Researcher: A lone tryptophan on a strand stands out at this site, near a loop rich in arginine and proline and helices that carry tyrosine, serine and methionine. The target is a PadR family transcriptional regulator from an Acidobacteriota bacterium, a family of DNA-binding proteins. The binder is an 88-residue miniprotein.
Target sequence: MGIRIRLSHPTLAILDALLAHPAQWHHGYAISLQTSIPSGTLYPILMRLDKRGWLETRWENSVPQGRPRRHLYRLTGAGREWAREELRAAQQREFWKPAASQA
Starting binder: GYKAILKFFESDDFKDSMKKVAKSGKKNFGKALEKAAKKWAKKIKDDDDLDDDEKKIAEPQLYDVLYRLYEAKENGDDDFEKAFEALQ

The two are predicted to dock like this:
Amino acid sequence: MGIRIRLSHPTLAILDALLAHPAQWHHGYAISLQTSIPSGTLYPILMRLDKRGWLETRWENSVPQGRPRRHLYRLTGAGREWAREELRAAQQREFWKPAASQA
Amino acid sequence: GYKAILKFFESDDFKDSMKKVAKSGKKNFGKALEKAAKKWAKKIKDDDDLDDDEKKIAEPQLYDVLYRLYEAKENGDDDFEKAFEALQ
Repeated sequence: MGIRIRLSHPTLAILDALLAHPAQWHHGYAISLQTSIPSGTLYPILMRLDKRGWLETRWENSVPQGRPRRHLYRLTGAGREWAREELRAAQQREFWKPAASQA
Repeated sequence: GYKAILKFFESDDFKDSMKKVAKSGKKNFGKALEKAAKKWAKKIKDDDDLDDDEKKIAEPQLYDVLYRLYEAKENGDDDFEKAFEALQ
């Protein structure tokens, strides 16, 4: 059994937010608002998840005149399975409490 | 790691540019945003201090700042400082 790097709290929060609506495309701004993670912390995490094959990304292609386009993110199928296991493992270690259990 | 990105967005040149956009009248605001997007996306692409990964991180951050300015203007809020809070 090798050394495993545990995910940070901001990373777990991002995964939890994306898993709440796994089929939807999420704007970085909306993820930032939902998780309270600032853009400077958020986008490096999203980039790393994308490089690992856990995210798919695209730009908005049809936006109202005058509105800036946004970068969109969604977990891949493999990313959803991986994220669920990471959140489950972190919860089992009492490192993470799912947002859904707070109601 | 990402100190170069932070330096880019905390520069006086970038901040002054965003202040000018934020102070644009509603009539010209959309055009000011479009101009800023084009200018600063090119500056990111051409930046010698950012590597390719940093450029891929910085470009969405730029558009996040611009979107926050857009949303503030749409809501009647002239407080452009909120657009910079996410960069921390």

Modeller: The tryptophan is Trp59, and the loop runs from Gln65 to Arg70. Most of the binder's contacts come from its helix 4, residues 53 to 71. Everything here is computed, structures and effects on binding alike; none of it has been measured.

Researcher: I'm wondering whether Gln61Ser + Ala86Gly makes the starting binder a weaker one. Gln61, on helix 4, touches the target's Ser39 and Tyr43. Ala86, on helix 5, shares a backbone-to-backbone hydrogen bond with Ser39.

Modeller: Yes, a weaker binder is predicted, so the start remains the running best. Ser61 keeps only a slight contact with Tyr43, while Gly86 still hydrogen-bonds to Ser39 through its backbone. The shorter side chain at 61 probably costs some contact, though the two mutations aren't separated.

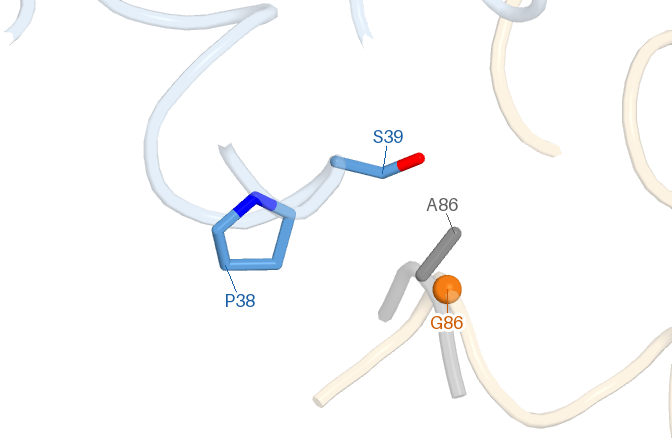
Ala86Gly beside the target's Pro38 and Ser39, with the old side chain in gray, the new one in orange and the target in blue. Each close-up shows one of several predicted models, with close polar atoms joined by dashes; only those that persist from model to model count as bonds in the text.

Researcher: Is Tyr2Lys + Tyr70Gln + Leu87Val neutral as far as binding goes? Tyr2, on helix 1, rests on Pro44. Tyr70, on helix 4, covers Gly66, Arg67 and Pro68, and Leu87, on helix 5, lightly meets Ser39 and Gly40.

Modeller: No, it's predicted to be strongly detrimental, and the running best is unchanged. Lys2 moves to Gly40, Gln70 keeps Arg67 and Pro68 but loses Gly66, and Val87 has no lasting contact. Losing an aromatic ring against the proline loop may be part of the cost.

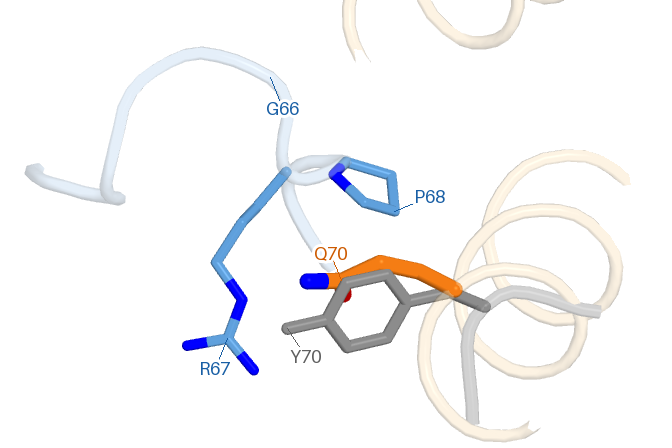
Tyr70Gln at the target's Gly66, Arg67 and Pro68.

Researcher: Gain, loss or no change from Pro60Leu + Tyr63Met? Both are on helix 4: Pro60 touches Tyr43 and His71, and Tyr63 touches Trp59 and Arg69.

Modeller: A gain, by prediction, and this design becomes the running best. Leu60 keeps Tyr43 and His71 and adds Trp59; Met63 keeps Trp59 and trades Arg69 for Pro68. Greater hydrophobic contact around Trp59 is a likely reason, but the pair can't be split.

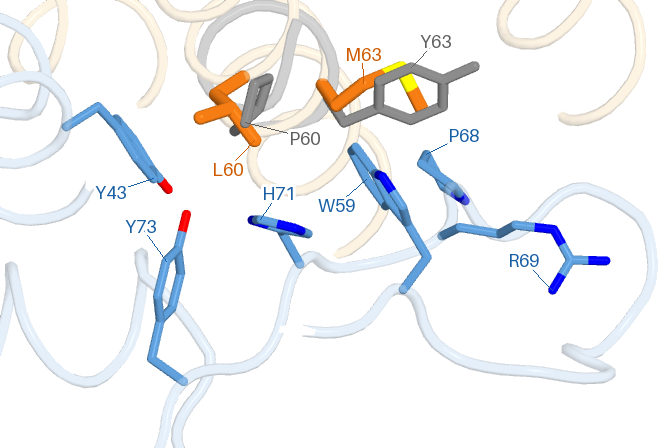
Pro60Leu and Tyr63Met among the target's Tyr43, Trp59, Pro68, Arg69, His71 and Tyr73.

Researcher: How would you characterise the effect of Ile57Trp + Asp64Glu? In the running best, Ile57 sits against Pro44 and Met47, and Asp64 both touches Tyr43 and hydrogen-bonds to it.

Modeller: Unfavourable: predicted binding suffers badly, and the design isn't kept. Trp57 holds Met47 but loses Pro44, while Glu64 keeps both of Asp64's interactions. Elsewhere, Arg68 loses a hydrogen bond to Ser32. Tryptophan may simply be too large for the spot isoleucine fills.

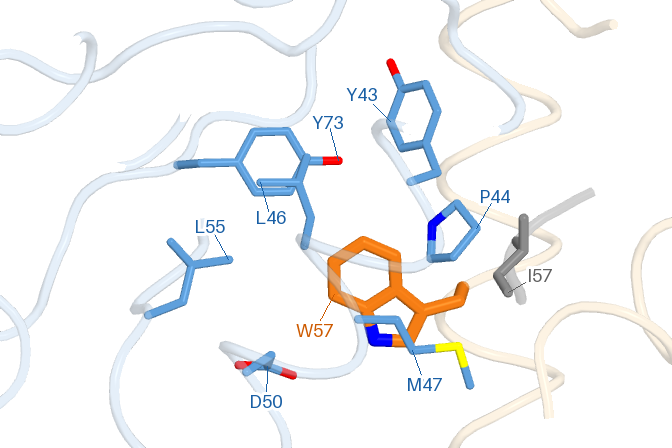
Ile57Trp near the target's Tyr43, Pro44, Leu46, Met47, Asp50, Leu55 and Tyr73.

Researcher: Consider Tyr2Asn + Glu59Lys. Does it raise, lower or preserve binding? Tyr2 rests on Pro44; Glu59, on helix 4, has no lasting contact in the running best.

Modeller: It raises it, according to the predictions, and both mutations carry forward. Yet neither Asn2 nor Lys59 settles on the target, and the contact with Pro44 is gone. The contacts don't explain this gain.

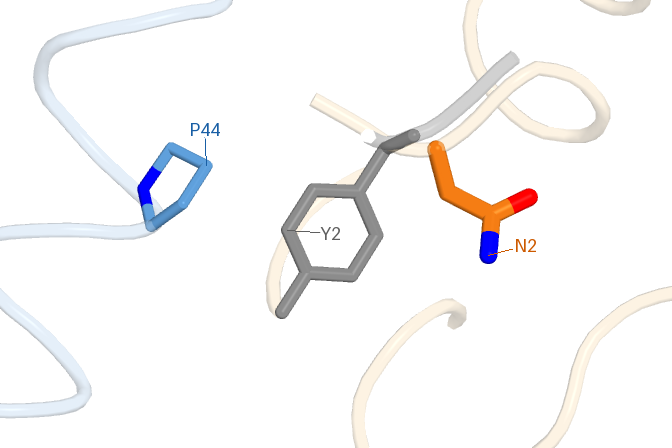
Tyr2Asn beside the target's Pro44.

Researcher: What's the binding outcome of Lys15Arg + Gln61Met + Phe80Ile? Gln61 now touches only Ser39. Lys15, on helix 2, and Phe80, on helix 5, don't touch the target.

Modeller: An improvement is predicted, and all three mutations join the running best. Met61 keeps Ser39 and adds Gly40, while Arg15 and Ile80 stay out of contact. Glu71 also gains a hydrogen bond to Tyr29, and Leu87 a backbone one with Gly40. A flexible, hydrophobic methionine may suit this spot, but the other two mutations could contribute too.

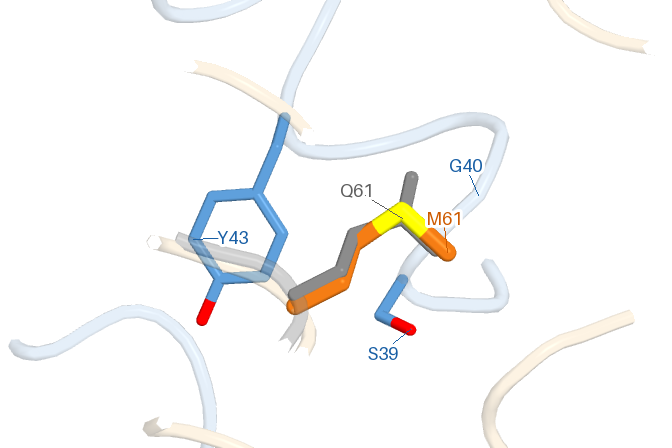
Gln61Met at the target's Ser39, Gly40 and Tyr43.

Researcher: Might Leu60Val + Arg68Lys + Tyr70Phe make this a weaker binder? Leu60 covers Tyr43, Trp59 and His71. Arg68 touches Tyr29 and hydrogen-bonds to Ser32, and Tyr70 lies on Gly66, Arg67 and Pro68.

Modeller: Yes, weaker by prediction, so the running best stands. Val60 and Phe70 touch the same residues as before. Lys68 keeps Tyr29 but not the hydrogen bond to Ser32, and Asp64 loses its own to Tyr43. Those lost polar links are a plausible cost, shared among three mutations.

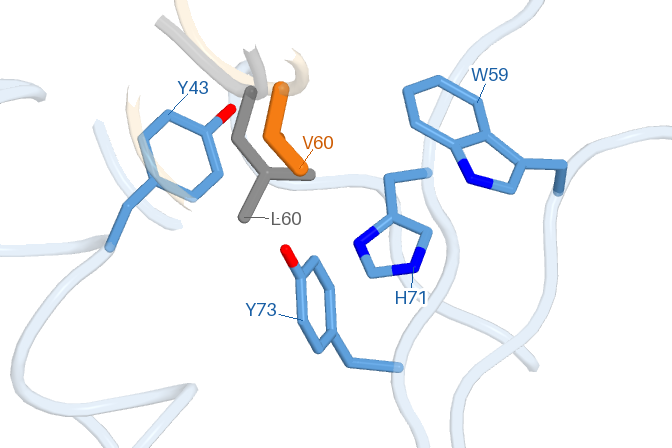
Leu60Val among the target's Tyr43, Trp59, His71 and Tyr73.

Researcher: Is Asn2Gln + Glu71Tyr + Leu87Tyr a neutral change? Asn2 now lightly grazes Gly40. Glu71 touches Tyr29 and hydrogen-bonds to it, and Leu87 pairs with Gly40 backbone to backbone.

Modeller: Yes, about neutral in the predictions, and the running best isn't replaced. Gln2 grazes Gly40 and Thr41. Tyr71 still touches Tyr29 but loses the hydrogen bond, while Tyr87 keeps the link with Gly40 and adds a backbone hydrogen bond to Ser39. The loss and the gain may offset each other.

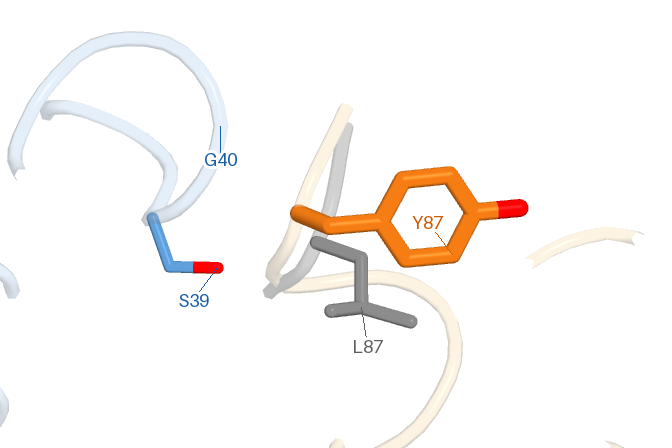
Leu87Tyr at the target's Ser39 and Gly40.

Researcher: Gain, loss or no change from Leu33Glu + Leu66Arg + Ala86Arg? Leu33, on helix 3, and Leu66, on helix 4, both lie against Pro68. Ala86 hydrogen-bonds to Ser39 through its backbone.

Modeller: A loss is predicted, and the running best holds. Glu33 lets go of the target, though Arg66 still touches Pro68. Arg86 keeps the backbone bonds, and its side chain adds hydrogen bonds to Ser32 and contacts with Leu33 and Ser36 of the target. Even so, Glu71 loses its hydrogen bond to Tyr29. Charged side chains probably suit Pro68 less well than leucines do.

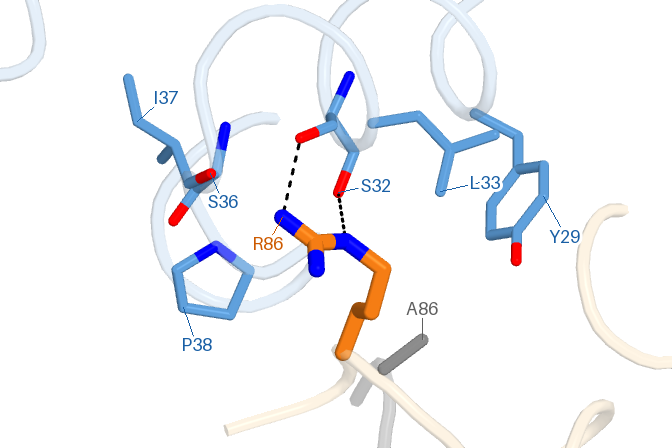
Ala86Arg near the target's Tyr29, Ser32, Leu33, Ser36, Ile37 and Pro38.

Researcher: How about the effect of Leu66Val + Tyr70His + Leu87Ala? Leu66 touches Pro68, Tyr70 covers Gly66, Arg67 and Pro68, and Leu87 has its backbone pairing with Gly40.

Modeller: Unfavourable: binding is predicted to weaken, and nothing carries forward. Val66 stays on Pro68. His70 hydrogen-bonds to the backbone of Gly66 and still touches Arg67 and Pro68, but Ala87 loses Gly40. Leu33 and Met63 also come away from Pro68, so thinner hydrophobic cover there is a likely factor.

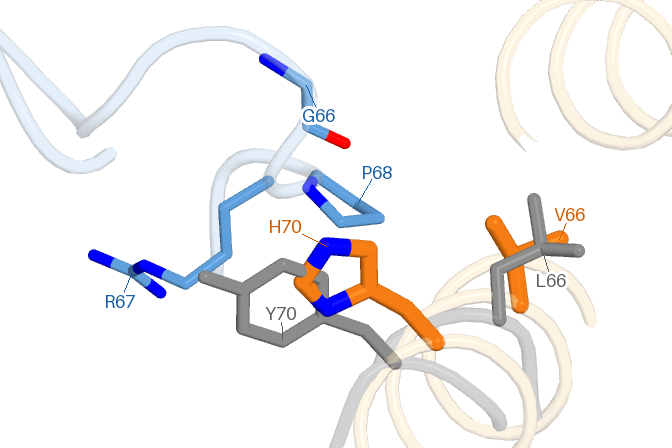
Tyr70His and Leu66Val at the target's Gly66, Arg67 and Pro68.

Researcher: Consider Asp53Glu + Ile57Phe + Asp64Ser. Does it raise, lower or preserve binding? Asp53 touches Met47 and forms a salt bridge with Lys51. Ile57 sits on Pro44 and Met47, and Asp64 touches and hydrogen-bonds to Tyr43.

Modeller: It lowers it, by prediction, and the running best stays. Glu53 keeps Met47 but loses the salt bridge. Phe57 actually adds Tyr43, and Ser64 still touches Tyr43 but hydrogen-bonds to Ser39 instead. The broken salt bridge is a reasonable suspect, though not an isolated one.

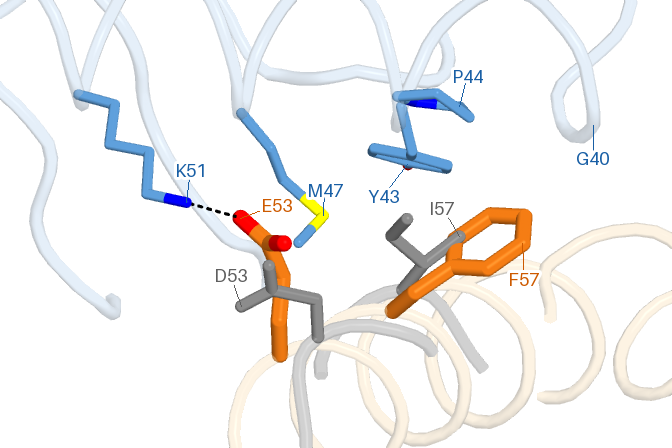
Ile57Phe and Asp53Glu near the target's Gly40, Tyr43, Pro44, Met47 and Lys51.

Researcher: What's the outcome of Lys45Ser + Leu60Pro + Asp64Glu? Lys45, on helix 3, is out of contact. Leu60 covers Tyr43, Trp59 and His71, and Asp64 engages Tyr43 as before.

Modeller: A reduction in predicted binding, so the design is set aside. Pro60 loses Trp59, Glu64 leaves Tyr43 for Tyr29, and Ser45 touches nothing. Tyr67 also loses a hydrogen bond to Arg70. Less hydrophobic contact with Trp59 probably hurts, alongside the other changes.

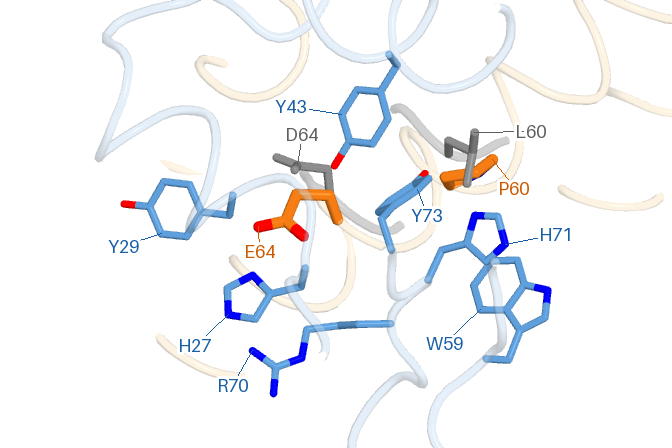
Leu60Pro and Asp64Glu among the target's His27, Tyr29, Tyr43, Trp59, Arg70, His71 and Tyr73.

Researcher: Would Arg68Gly + Glu71Gln + Leu87Met give a weaker binder? Arg68 touches Tyr29 and hydrogen-bonds to Ser32, Glu71 touches and hydrogen-bonds to Tyr29, and Leu87 pairs with Gly40.

Modeller: Yes, weaker in the predictions, and the running best is untouched. Gly68 only brushes Tyr29, and Gln71 has no lasting contact. Met87 swaps Gly40 for a backbone hydrogen bond to Ser39, while Ala86 loses its own bonds there. Glycine has no side chain to replace arginine's interactions, which likely contributes.

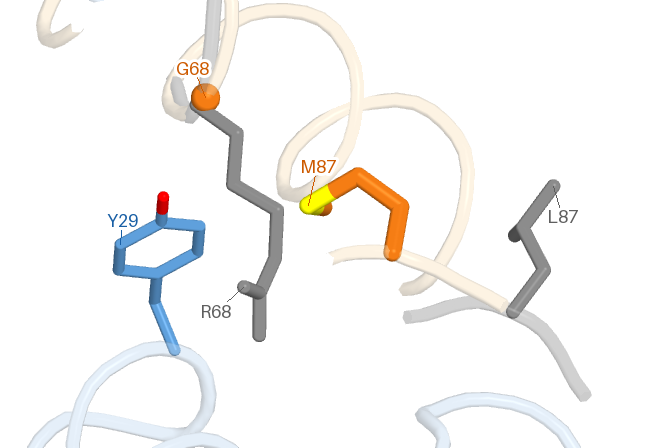
Leu87Met and Arg68Gly near the target's Tyr29, with the old binder laid onto the new pose.

Researcher: Is Tyr67Lys + Leu87Phe neutral? Tyr67, on helix 4, touches Tyr29, Arg67, Pro68 and Arg70 and hydrogen-bonds to Arg70. Leu87 again has its pairing with Gly40.

Modeller: No, it's predicted to be severely detrimental, and the running best remains. Lys67 keeps Tyr29 and Arg70 but sits close to two like charges, the target's Arg67 and Arg70. Phe87 only grazes Pro38 and Ser39. Charge repulsion at 67 is a likely contributor.

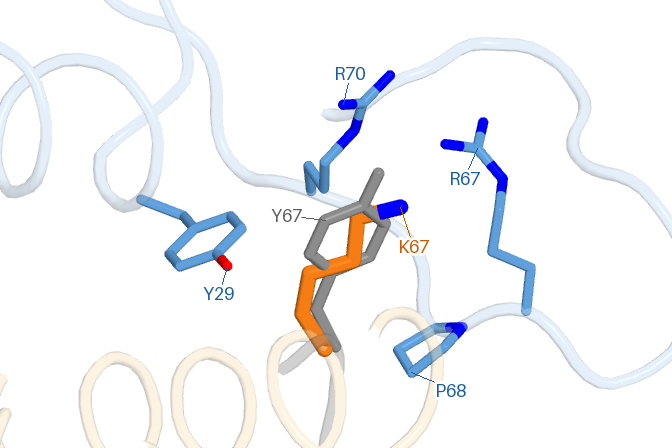
Tyr67Lys at the target's Tyr29, Arg67, Pro68 and Arg70.

Researcher: Gain, loss or no change from Glu34Leu + Leu60Ile + Met61Phe? Glu34, on helix 3, hydrogen-bonds to the backbone of Gly66. Leu60 covers Tyr43, Trp59 and His71, and Met61 touches Ser39 and Gly40.

Modeller: A large loss is predicted, so none of the three is kept. Leu34 has no lasting contact, Ile60 touches the same residues as leucine, and Phe61 trades Gly40 for Tyr43. Arg68 loses its hydrogen bond to Ser32. Leucine's side chain can't replace glutamate's hydrogen bond, which may explain part of the drop.

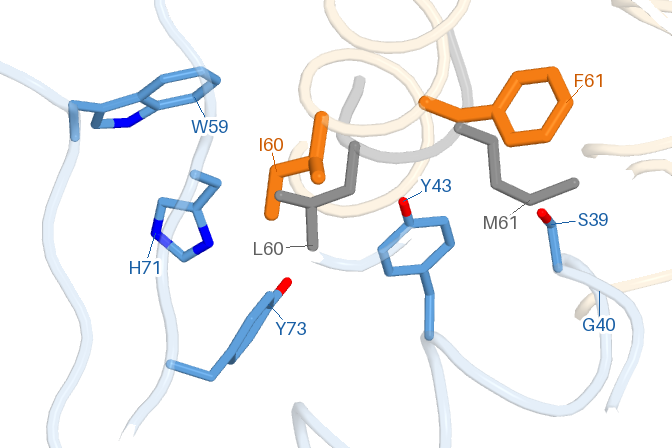
Leu60Ile and Met61Phe among the target's Ser39, Gly40, Tyr43, Trp59, His71 and Tyr73.

Researcher: And the effect of Tyr67Lys + Glu71His? Tyr67 has the contacts just described, and Glu71 touches and hydrogen-bonds to Tyr29.

Modeller: Unfavourable: predicted binding falls sharply, and the running best is kept. Lys67 again sits near Arg67 and Arg70, and His71 touches Tyr29 without the hydrogen bond. Repulsion at 67 again looks like a probable cause, with the change at 71 possibly adding to it.

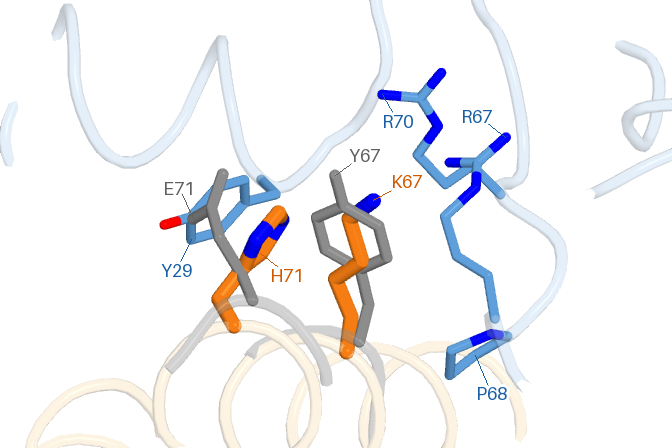
Tyr67Lys and Glu71His at the target's Tyr29, Arg67, Pro68 and Arg70.

Researcher: Which design finishes as the overall best?

Modeller: The one carrying Tyr2Asn + Lys15Arg + Glu59Lys + Pro60Leu + Gln61Met + Tyr63Met + Phe80Ile, predicted to bind far more strongly than the start.
Final binder: GNKAILKFFESDDFRDSMKKVAKSGKKNFGKALEKAAKKWAKKIKDDDDLDDDEKKIAKLMLMDVLYRLYEAKENGDDDIEKAFEALQ

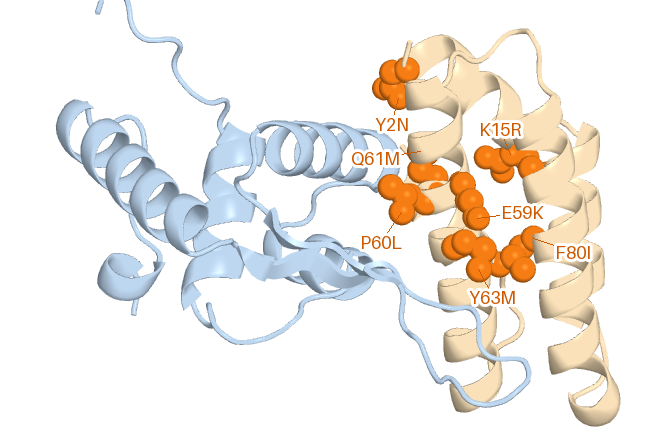
The whole final complex, with the target in pale blue, the binder in pale orange and the side chains that differ from the start as orange spheres.

Researcher: So what does this target want from a binder?

Modeller: The predictions favor a hydrophobic patch around Trp59, with leucine at 60 and methionine at 63. Valine, isoleucine and proline at 60 all come in weaker designs, though valine and isoleucine keep leucine's contacts, so contacts alone don't settle that preference. Isoleucine at 57 suits Pro44 and Met47 better than the larger aromatics in the designs tried, and methionine at 61 looks better than serine, glutamine or phenylalanine.

Researcher: And the arginine-proline loop?

Modeller: It favors tyrosines at 67 and 70, backed by leucines at 33 and 66 against Pro68. Lysine at 67 is the clearest thing to avoid, since both designs with it fall far behind. Acidic side chains fit nearby: Glu34 for the backbone of Gly66, and Asp53 for Lys51. Asp64 serves Tyr43, and Arg68 reaches Tyr29 and Ser32. At 86 and 87 the backbone links to Ser39 and Gly40 seem worth keeping; tyrosine at 87 does so in a design that breaks even. Glu71's bond to Tyr29 looks useful but not essential, as that same design lacks it. Most of these mutations were tried together, so each preference is a lead rather than a proven rule.